# Editing a nanobody against a bacterial nuclear transport factor 2 family protein

The target is a bacterial nuclear transport factor 2 family protein: MNDNEMSNLITSYIEAYNDFDVEGMLRLLHEKVVFRNISNGVVDTETKGIEEFRMLAEQSAKLFAQRRQTIKEMTIDGDRAEIEIDYVGTPAIDLPNGLKAGETIRLGGKSIFYVKNGKIIVLEDHS

The starting nanobody binder, numbered sequentially like the target: QVQLVESGGGLVQPGRSLRLSCAASGYLSNFPYMAWYRQAPGKQRELVASIIIYNITLYADSVKGRFTISRDNGKNTVYLQMNSLKPEDTAVYYCNVGLEEYWGQGTQVTVSS

Here is the predicted structure of the unmutated complex.
């Protein structure tokens, strides 16, 4: 894919995420997609294949009344793209420290996308 | 479906430590939310510790600095490390996965001289 096609693919994925459009996210993924969440260099969550990703995405969407990833920077190198993200979310549930549903959580992070045959085949969220 | 079995409770003296384990029959990596609740006799169940968005840990003020929630996806297990235990920590502790969808049967923790 050229850089514009890569950028459009990634932007479409983030827009689907922000719209709570799990099916829209899935249409952009390879059937053998691997997702990893990596925290301080350690993989703490991994899904293999589209159906495991669907379950994770549906569970994640239930956590939030509102969520938004904003792309701060994108670097494309061949079939690999890296984005810097600001995340803002309002949980749909009460939290143990007295925070109530709807209170804002802000995070920064990085996502790495690998693409095969026009579909995202590896997605890594780093924090 | 996910089945959860807690273990590691017991009777301990104040100031001691316990580690609770919650063994899952399904893949914990599919669940970004995990929590420990507790219920003391005559009280409502309260949220003690949670993991949200896979890796963010949050704690009730009464346990902050003393308790640590963690997960080990390779062992399909959620843990609650409880240090510096106090009599007011006495309760049945419940593991929860999936936004209150899956619950264990509970494990009793009693902190008493």
């Amino acid at each position: 894919m050229n850089d514009n096609e890569m950028s459009n693919l990634i932007t479409s994925y983030i827009e689907a995420y922000n719209d709570f459009d799990v099916e829209g996210m899935l249409r952009l993924l390879h059937e053998k997609v691997v997702f990893r969440n990596i925290s301080n260099g350690v993989v703490d969550t991994e899904t293999k294949g589209i159906e495991e990703f669907r379950m994770l995405a549906e569970q994640s969407a239930k956590l939030f009344a509102q969520r938004r990833q904003t792309i701060k920077e994108m670097t494309i190198d061949g079939d690999r793209a890296e984005i810097e993200i600001d995340y803002v979310g309002t949980p749909a549930i009460d939290l143990p420290n007295g925070l109530k549903a709807g209170e804002t959580i802000r995070l920064g992070g990085k996502s790495i996308f690998y693409v095969k045959n026009g579909k995202i085949i590896v997605l890594e969220d780093h924090s | 479906q996910v089945q959860l079995v807690e273990s590691g409770g017991g009777l301990v003296q104040p100031g001691r430590s316990l580690r609770l384990s919650c063994a899952a029959s399904g893949y914990l990596s599919n669940f970004p939310y995990m929590a420990w609740y507790r219920q003391a006799p005559g009280k409502q169940r309260e949220l003690v510790a949670s993991i949200i968005i896979y890796n963010i840990t949050l704690y009730a003020d009464s346990v902050k600095g003393r308790f640590t929630i963690s997960r080990d996806n390779g062992k399909n297990t959620v843990y609650l490390q409880m240090n510096s235990l106090k009599p007011e920590d006495t309760a049945v502790y419940y593991c929860n996965v999936g936004l209150e969808e899956y619950w264990g049967q509970g494990t009793q923790v009693t902190v008493s001289s």

All structures and outcomes here come from computational prediction, and none was measured in an experiment.

Step 1. The edit is Leu99 to Gly in the binder's CDR3, where leucine rests against the target's Lys62, Leu63 and Ile93. Predicted affinity decreases, and the starting design remains the parent sequence. The variant cannot be placed reliably, perhaps because glycine gives up a nonpolar surface and loosens the loop.

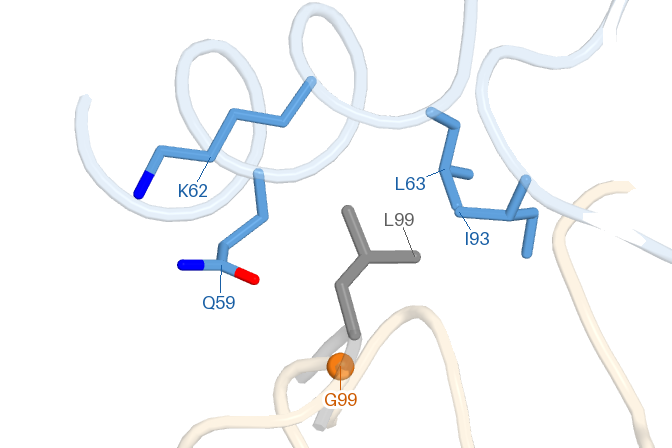
Leu99 to Gly on the parent's pose near target Gln59, Lys62, Leu63 and Ile93, with the old side chain gray, the new one orange and target residues blue. The close-ups each come from a single predicted structure, whose polar contacts are dashed; the text goes by what most predictions agree on, which may be fewer bonds.

Step 2. CDR2 receives Ile52 to Arg and Tyr54 to Phe. Ile52 touches the target's Leu95, while Tyr54 contacts its Asn37, Thr45 and Leu56 and hydrogen bonds to its Ser60. The pair underperforms in silico and is dropped. No dependable pose emerges. A charge beside a nonpolar patch or the loss of a bonding hydroxyl could be responsible.

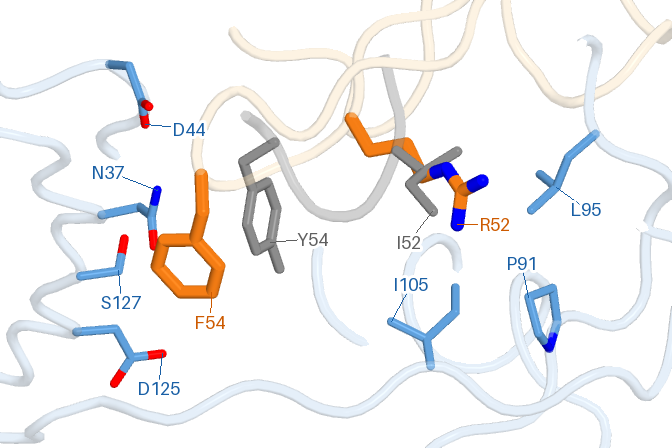
Ile52 to Arg and Tyr54 to Phe on the parent's pose, near target Asn37, Pro91, Leu95 and Asp125.

Step 3. Next comes Asn30 to Lys, at a CDR1 position lying against the target's Met55. Predicted binding is stronger, and this variant becomes the parent sequence. The lysine forms a salt bridge with the target's Glu52, so a long, positive side chain probably suits this acidic spot. Elsewhere, the binder's Ser29 gains a backbone hydrogen bond with target Glu46, while its Asn55 loses a hydrogen bond to target Ser39.

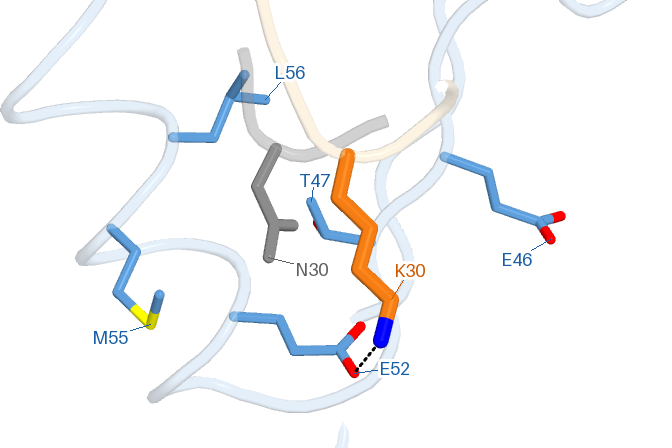
Asn30 to Lys with target Glu46, Glu52, Met55 and Leu56.

Step 4. Leu58 to Ile in CDR2 is paired with Gly98 to Asn in CDR3. In the parent sequence, Leu58 has no consistent partner and Gly98 only grazes the target's Gln59. Predicted affinity increases, and both edits are carried forward. The pose shifts: Ile58 meets the target's Pro91, Ile93, Lys100 and Gly102, and Asn98 lies against Gln59. Both positions now engage the target, a plausible source of the gain, though their shares cannot be separated.

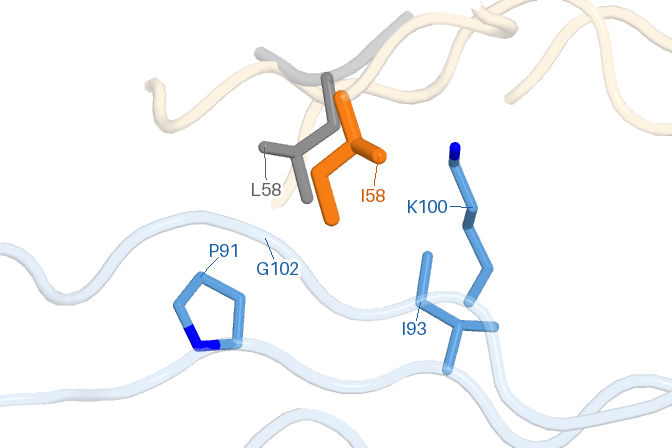
Leu58 to Ile, with the old binder on the new pose, beside target Pro91, Ile93, Lys100 and Gly102.

Step 5. The edits are Ser50 to Phe and Ile52 to Phe, both in CDR2. Ser50 brushes the target's Ile93, and Ile52 now nestles against its Leu63 and Phe64. The pair is predicted to destabilize the complex severely and is discarded. The binder's placement becomes uncertain. Although phenylalanine matches the patch's nonpolar chemistry, the added rings may not fit.

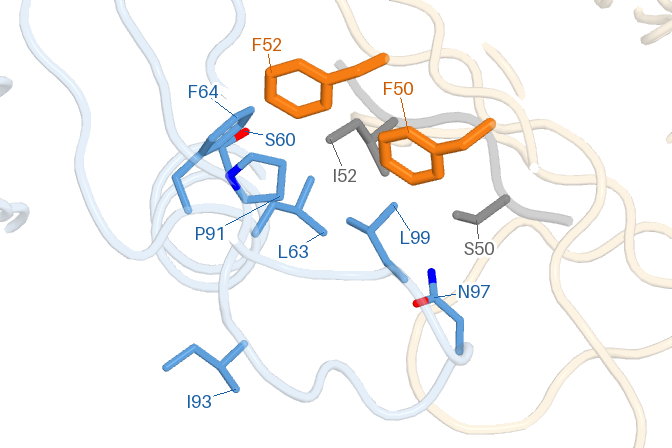
Ser50 to Phe and Ile52 to Phe among target Leu63, Phe64, Pro91 and Ile93.

Step 6. CDR1 takes Tyr27 to Asp, Pro32 to Ala and Tyr33 to Met. Tyr27 has no regular contact, Pro32 touches the target's Leu56, Gln59 and Leu63, and Tyr33 touches its Leu63 and Ile93. The variant outperforms the parent sequence in silico and replaces it. Asp27 stays off the target, Ala32 keeps Gln59 and Met33 keeps Leu63. The binder's Tyr54 gains a hydrogen bond to target Tyr17, and its Leu99 backbone gains one to Gln59. A less bulky CDR1 may let the other loops settle, but no single edit can be credited.

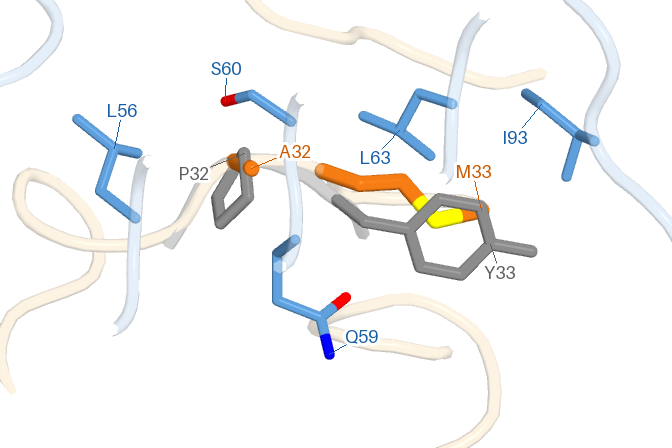
Pro32 to Ala and Tyr33 to Met beside target Leu56, Gln59, Leu63 and Ile93.

Step 7. Ser29 to Tyr alters a CDR1 residue whose backbone hydrogen bonds to the backbone of target Glu46. The edit is predicted to be harmless but no real help, so serine stays. Tyrosine preserves the bond and adds contact with the target's Val43, Asp44 and Glu46. Apparently there is room here, but filling it earns little.

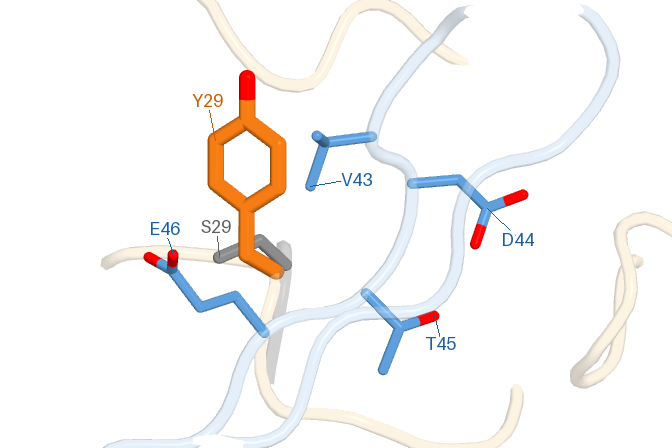
Ser29 to Tyr along target Val43, Asp44, Thr45 and Glu46.

Step 8. The same residue, with its backbone link to target Glu46, now undergoes Ser29 to Pro. Predicted binding is much weaker, and the edit is rejected. The binder adopts another pose, where Pro29 only skims the target's Gln59. Proline lacks an amide hydrogen and restricts backbone angles, either of which could break the pairing with the target's strand.

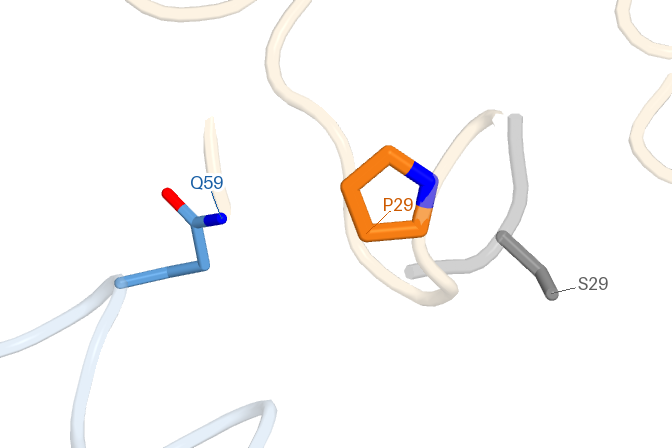
Ser29 to Pro, with the old binder on the new pose, near target Gln59.

Step 9. This step combines Lys30 to Asp, Ile52 to Ser and Ile58 to Thr. By now Lys30 only lightly contacts the target's Glu46, Thr47, Glu52 and Leu56. Ile52 sits against target Leu63, Phe64 and Pro91, and Ile58 against Pro91 and Ile93. Predicted affinity decreases sharply, leaving the parent sequence in place. No trustworthy pose is found. Aspartate may repel the glutamates, and small polar residues probably cover the nonpolar patch poorly.

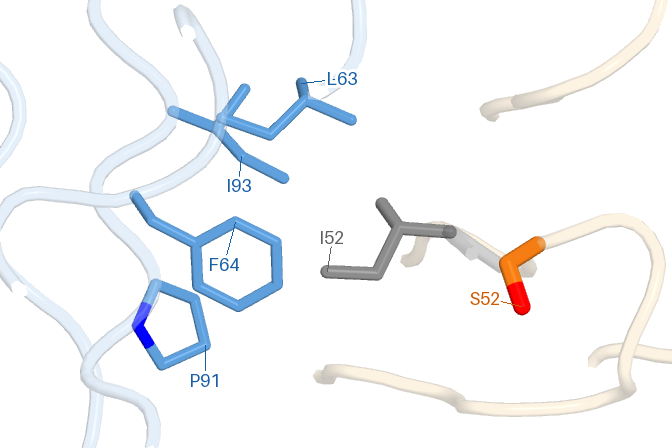
Ile52 to Ser on the parent's pose, near target Leu63, Phe64, Pro91 and Ile93.

Step 10. Lys30 to Ser accompanies Leu99 to Asn and Glu100 to Asp in CDR3. Lys30 lies loosely by the target's Glu46 and Glu52, the Leu99 backbone bonds to its Gln59, and Glu100 grazes its Asp94, Leu95 and Pro96. The set is predicted to be very harmful and is not kept. Ser30 loses touch with Glu52, Asn99 trades the Gln59 bond for faint contact with Asp94, and Asp100 has no steady partner. CDR3 seems to lose its seating, though the lysine's removal may also matter.

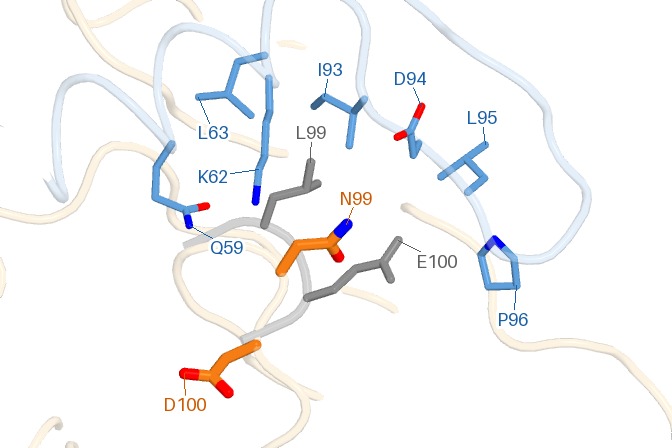
Leu99 to Asn and Glu100 to Asp near target Gln59, Leu63, Asp94 and Pro96.

Step 11. The edits are Phe31 to Tyr in CDR1 and Ile53 to Thr in CDR2. Phe31 brushes the target's Thr45 and Leu56, and Ile53 leans on its Phe64. This variant underperforms in silico and is set aside. Tyr31 remains marginal, Thr53 leaves Phe64 to hydrogen bond with target Ser60, and the binder's Leu99 loses its bond to target Gln59. The new polar contact may not repay those losses.

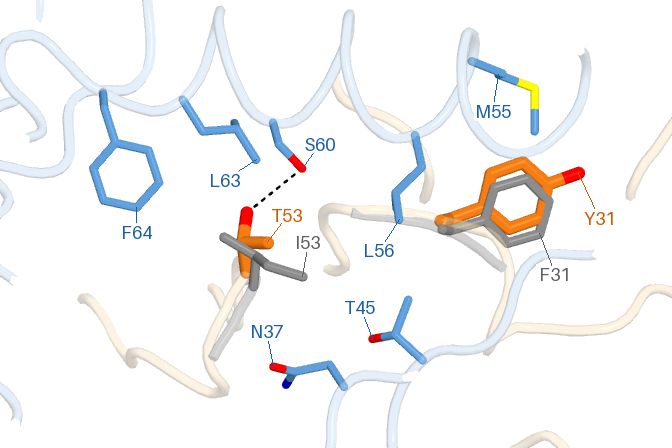
Phe31 to Tyr and Ile53 to Thr with target Thr45, Leu56, Ser60 and Phe64.

Step 12. Ser29 to Gly, Phe31 to Ser and Ser50 to Thr arrive together. Ser29 pairs with the target's Glu46 backbone, Phe31 lightly meets its Thr45 and Leu56, and Ser50 skims its Ile93. Predicted binding is far weaker, so none is retained. The pose is unresolved, and the old side chains' faint contacts explain little. CDR1 may have lost internal support.

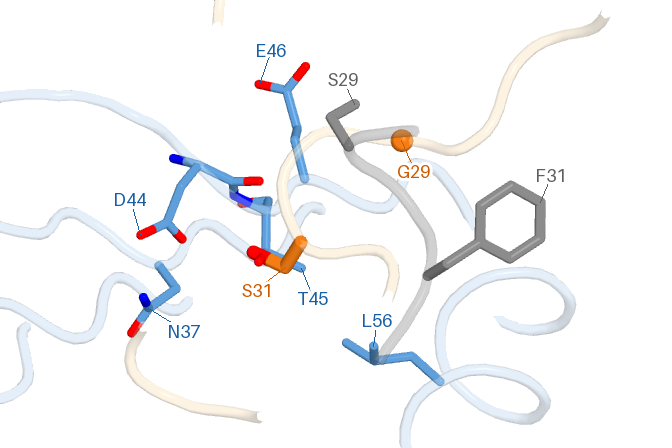
Ser29 to Gly and Phe31 to Ser on the parent's pose, near target Thr45, Glu46 and Leu56.

Step 13. Tyr54 to Asp is coupled with Glu100 to Ile. Tyr54 hydrogen bonds to the target's Tyr17 and Gln69 and rests on its Tyr87, while Glu100 only grazes its Asp94 to Pro96 stretch. The pair is predicted to destabilize the complex greatly and is abandoned. The binder finds no convincing position. Short, charged aspartate is unlikely to replace tyrosine's reach and ring, making it the likelier cause, although neither edit is tested alone.

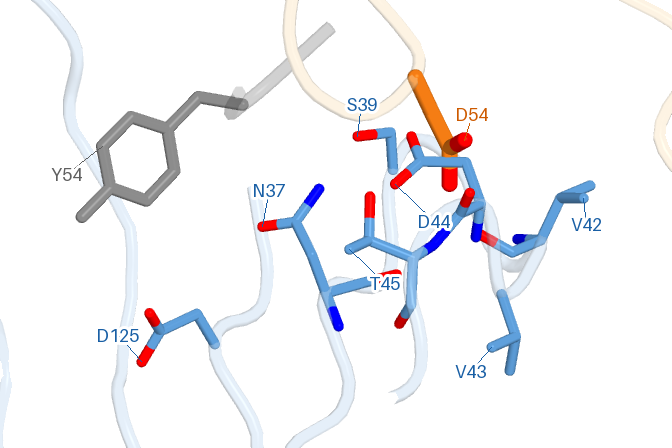
Tyr54 to Asp on the parent's pose, near target Asn37, Ser39, Asp44 and Asp125.

Step 14. Ser29 to Gly is tried by itself, at the backbone link to target Glu46. Predicted affinity decreases, and serine stays. The hydrogen bond survives, so the contacts do not explain the drop. Since serine and tyrosine both serve here, glycine's flexibility may be the cost. The larger fall in step 12 suggests that the other edits there contributed.

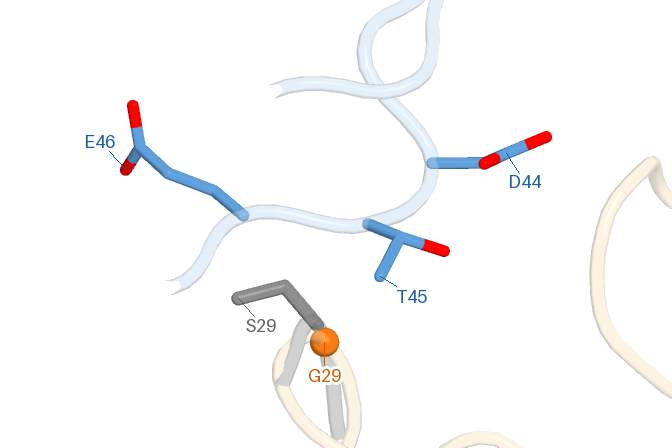
Ser29 to Gly beside target Asp44, Thr45 and Glu46.

Step 15. Asn55 to Glu in CDR2 joins Leu99 to Asp. Asn55 is in slight contact with the target's Ser39 and Asp44, and the Leu99 backbone bonds to its Gln59. The variant badly underperforms in silico and goes no further. Its placement is unreliable. Glu55 could repel Asp44, and Asp99 puts a charge where leucine earlier made nonpolar contacts.

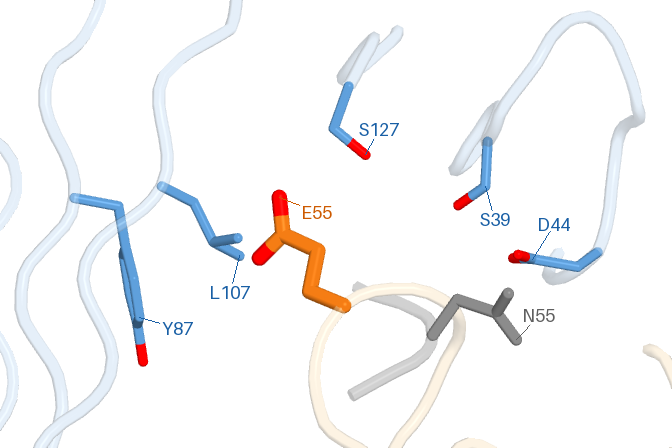
Asn55 to Glu on the parent's pose, near target Ser39, Asp44, Tyr87 and Leu107.

Step 16. The edits are Phe31 to Leu, Ser50 to Phe and Ile53 to Val. Phe31 grazes the target's Thr45 and Leu56, Ser50 grazes its Ile93, and Ile53 contacts its Phe64. Together they are predicted to be highly harmful, and the parent sequence stands. In a changed pose, Leu31 skims target Gln59, Phe50 meets Leu95, Pro96 and Asn97, and Val53 meets Leu56, Gln59 and Ser60. Bulk at position 50, also present in step 5, may displace the binder.

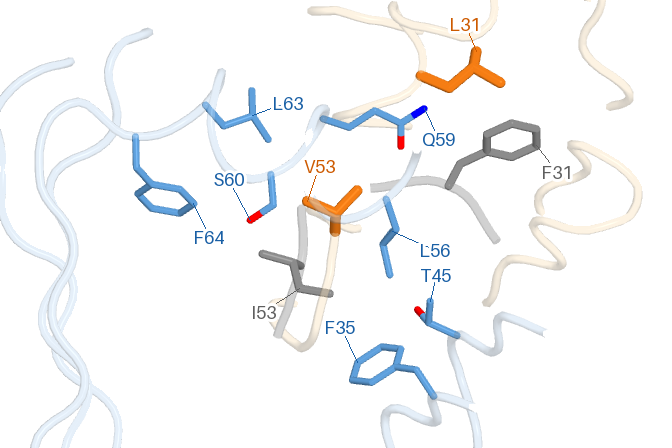
Phe31 to Leu and Ile53 to Val with target Leu56, Gln59, Ser60 and Phe64.

Step 17. Ser29 to Phe comes with Ile58 to Leu and Asn98 to Gly, which reverse step 4. Ser29 bonds to the target's Glu46, Ile58 covers its Pro91 and Ile93, and Asn98 touches its Gln59. Predicted affinity decreases steeply, and the edits are dropped. The binder docks differently: Phe29 has no stable contact, Leu58 moves to target Leu95, Pro96 and Asn97, and Gly98 hardly reaches Gln59. Because tyrosine is tolerated at position 29, the reversions are the more probable cause.

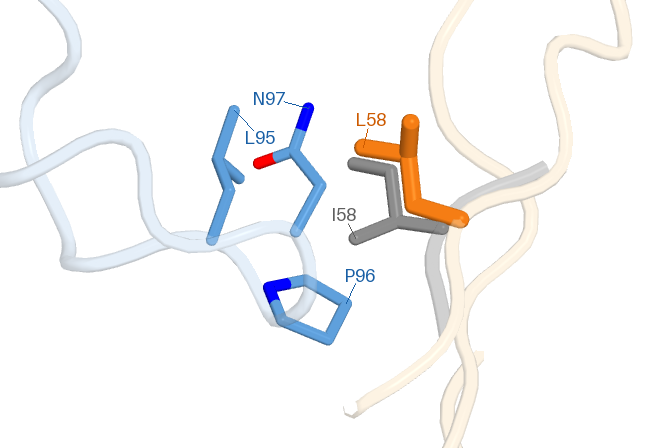
Ile58 to Leu, with the old binder on the new pose, beside target Leu95, Pro96 and Asn97.

Step 18. Ser29 to Arg is paired with Ile52 to Tyr. Ser29 holds the backbone bond to target Glu46, and Ile52 contacts the target's Leu63, Phe64 and Pro91. Predicted binding is weaker, so the parent sequence is unchanged. Arg29 keeps the bond and adds a salt bridge to Glu46, but Tyr52 retains only Pro91. The binder's Tyr54 switches a hydrogen bond from target Tyr17 to Asp125, and its Leu99 loses the bond to target Gln59. A poorer fit at position 52 may outweigh the added charge pair.

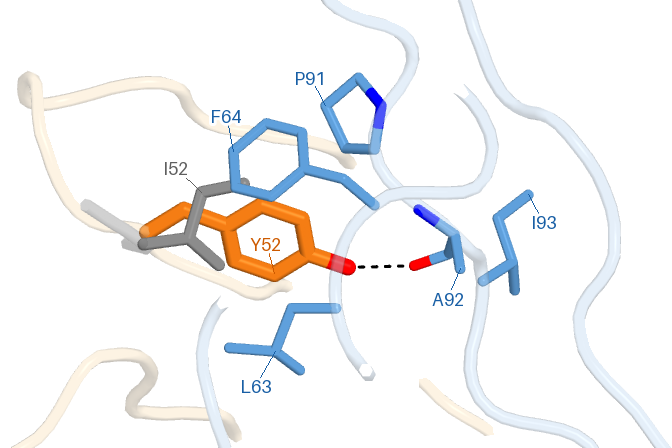
Ile52 to Tyr among target Leu63, Phe64, Pro91 and Ile93.

The best design is the one from step 6, carrying Tyr27 to Asp, Asn30 to Lys, Pro32 to Ala, Tyr33 to Met, Leu58 to Ile and Gly98 to Asn. It far outperforms the starting design in silico, and its interface is predicted with confidence.

Its sequence is: QVQLVESGGGLVQPGRSLRLSCAASGDLSKFAMMAWYRQAPGKQRELVASIIIYNITIYADSVKGRFTISRDNGKNTVYLQMNSLKPEDTAVYYCNVNLEEYWGQGTQVTVSS

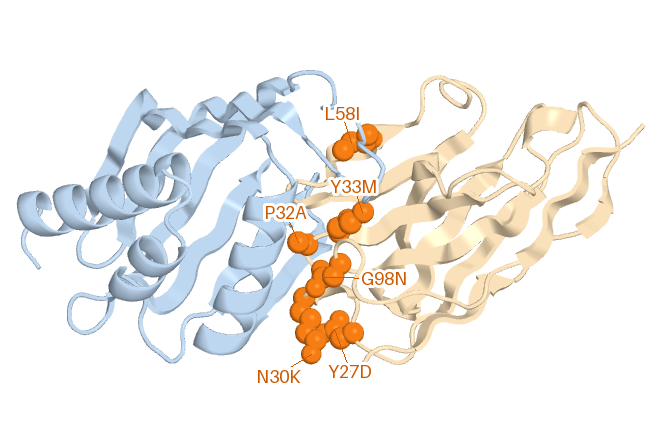
The final complex, with the target pale blue, the binder pale orange and side chains that differ from the start as orange spheres.

The predictions favor a binder that covers the target's nonpolar Leu63, Phe64, Pro91 and Ile93 with medium-sized aliphatic side chains: isoleucine at binder positions 52, 53 and 58, supported by Met33 and Leu47. Nearby, binder Ile56 contacts target Ile105 and Leu107. Position 54 appears to need tyrosine, which combines hydrogen bonds to target Tyr17 and Gln69 with contact to Tyr87.

Polar contacts complete the modelled interface. Binder position 29 pairs with the target's Glu46 backbone and accepts serine or tyrosine, while framework residues Arg71 and Asn73 hold the target's Asp44. The binder's Ala32, Asn98 and Leu99 backbone gather around target Gln59. Lysine is favored at position 30, near target Glu52, although its salt bridge does not persist in the final model.

The predictions argue against proline or glycine at binder position 29 and glycine at 99. With less certainty, because these edits came in groups, they also disfavor aromatic rings at 50 and 52, polar replacements for Leu99 or the isoleucines at 52, 53 and 58, and acidic residues at 30, 54 and 55.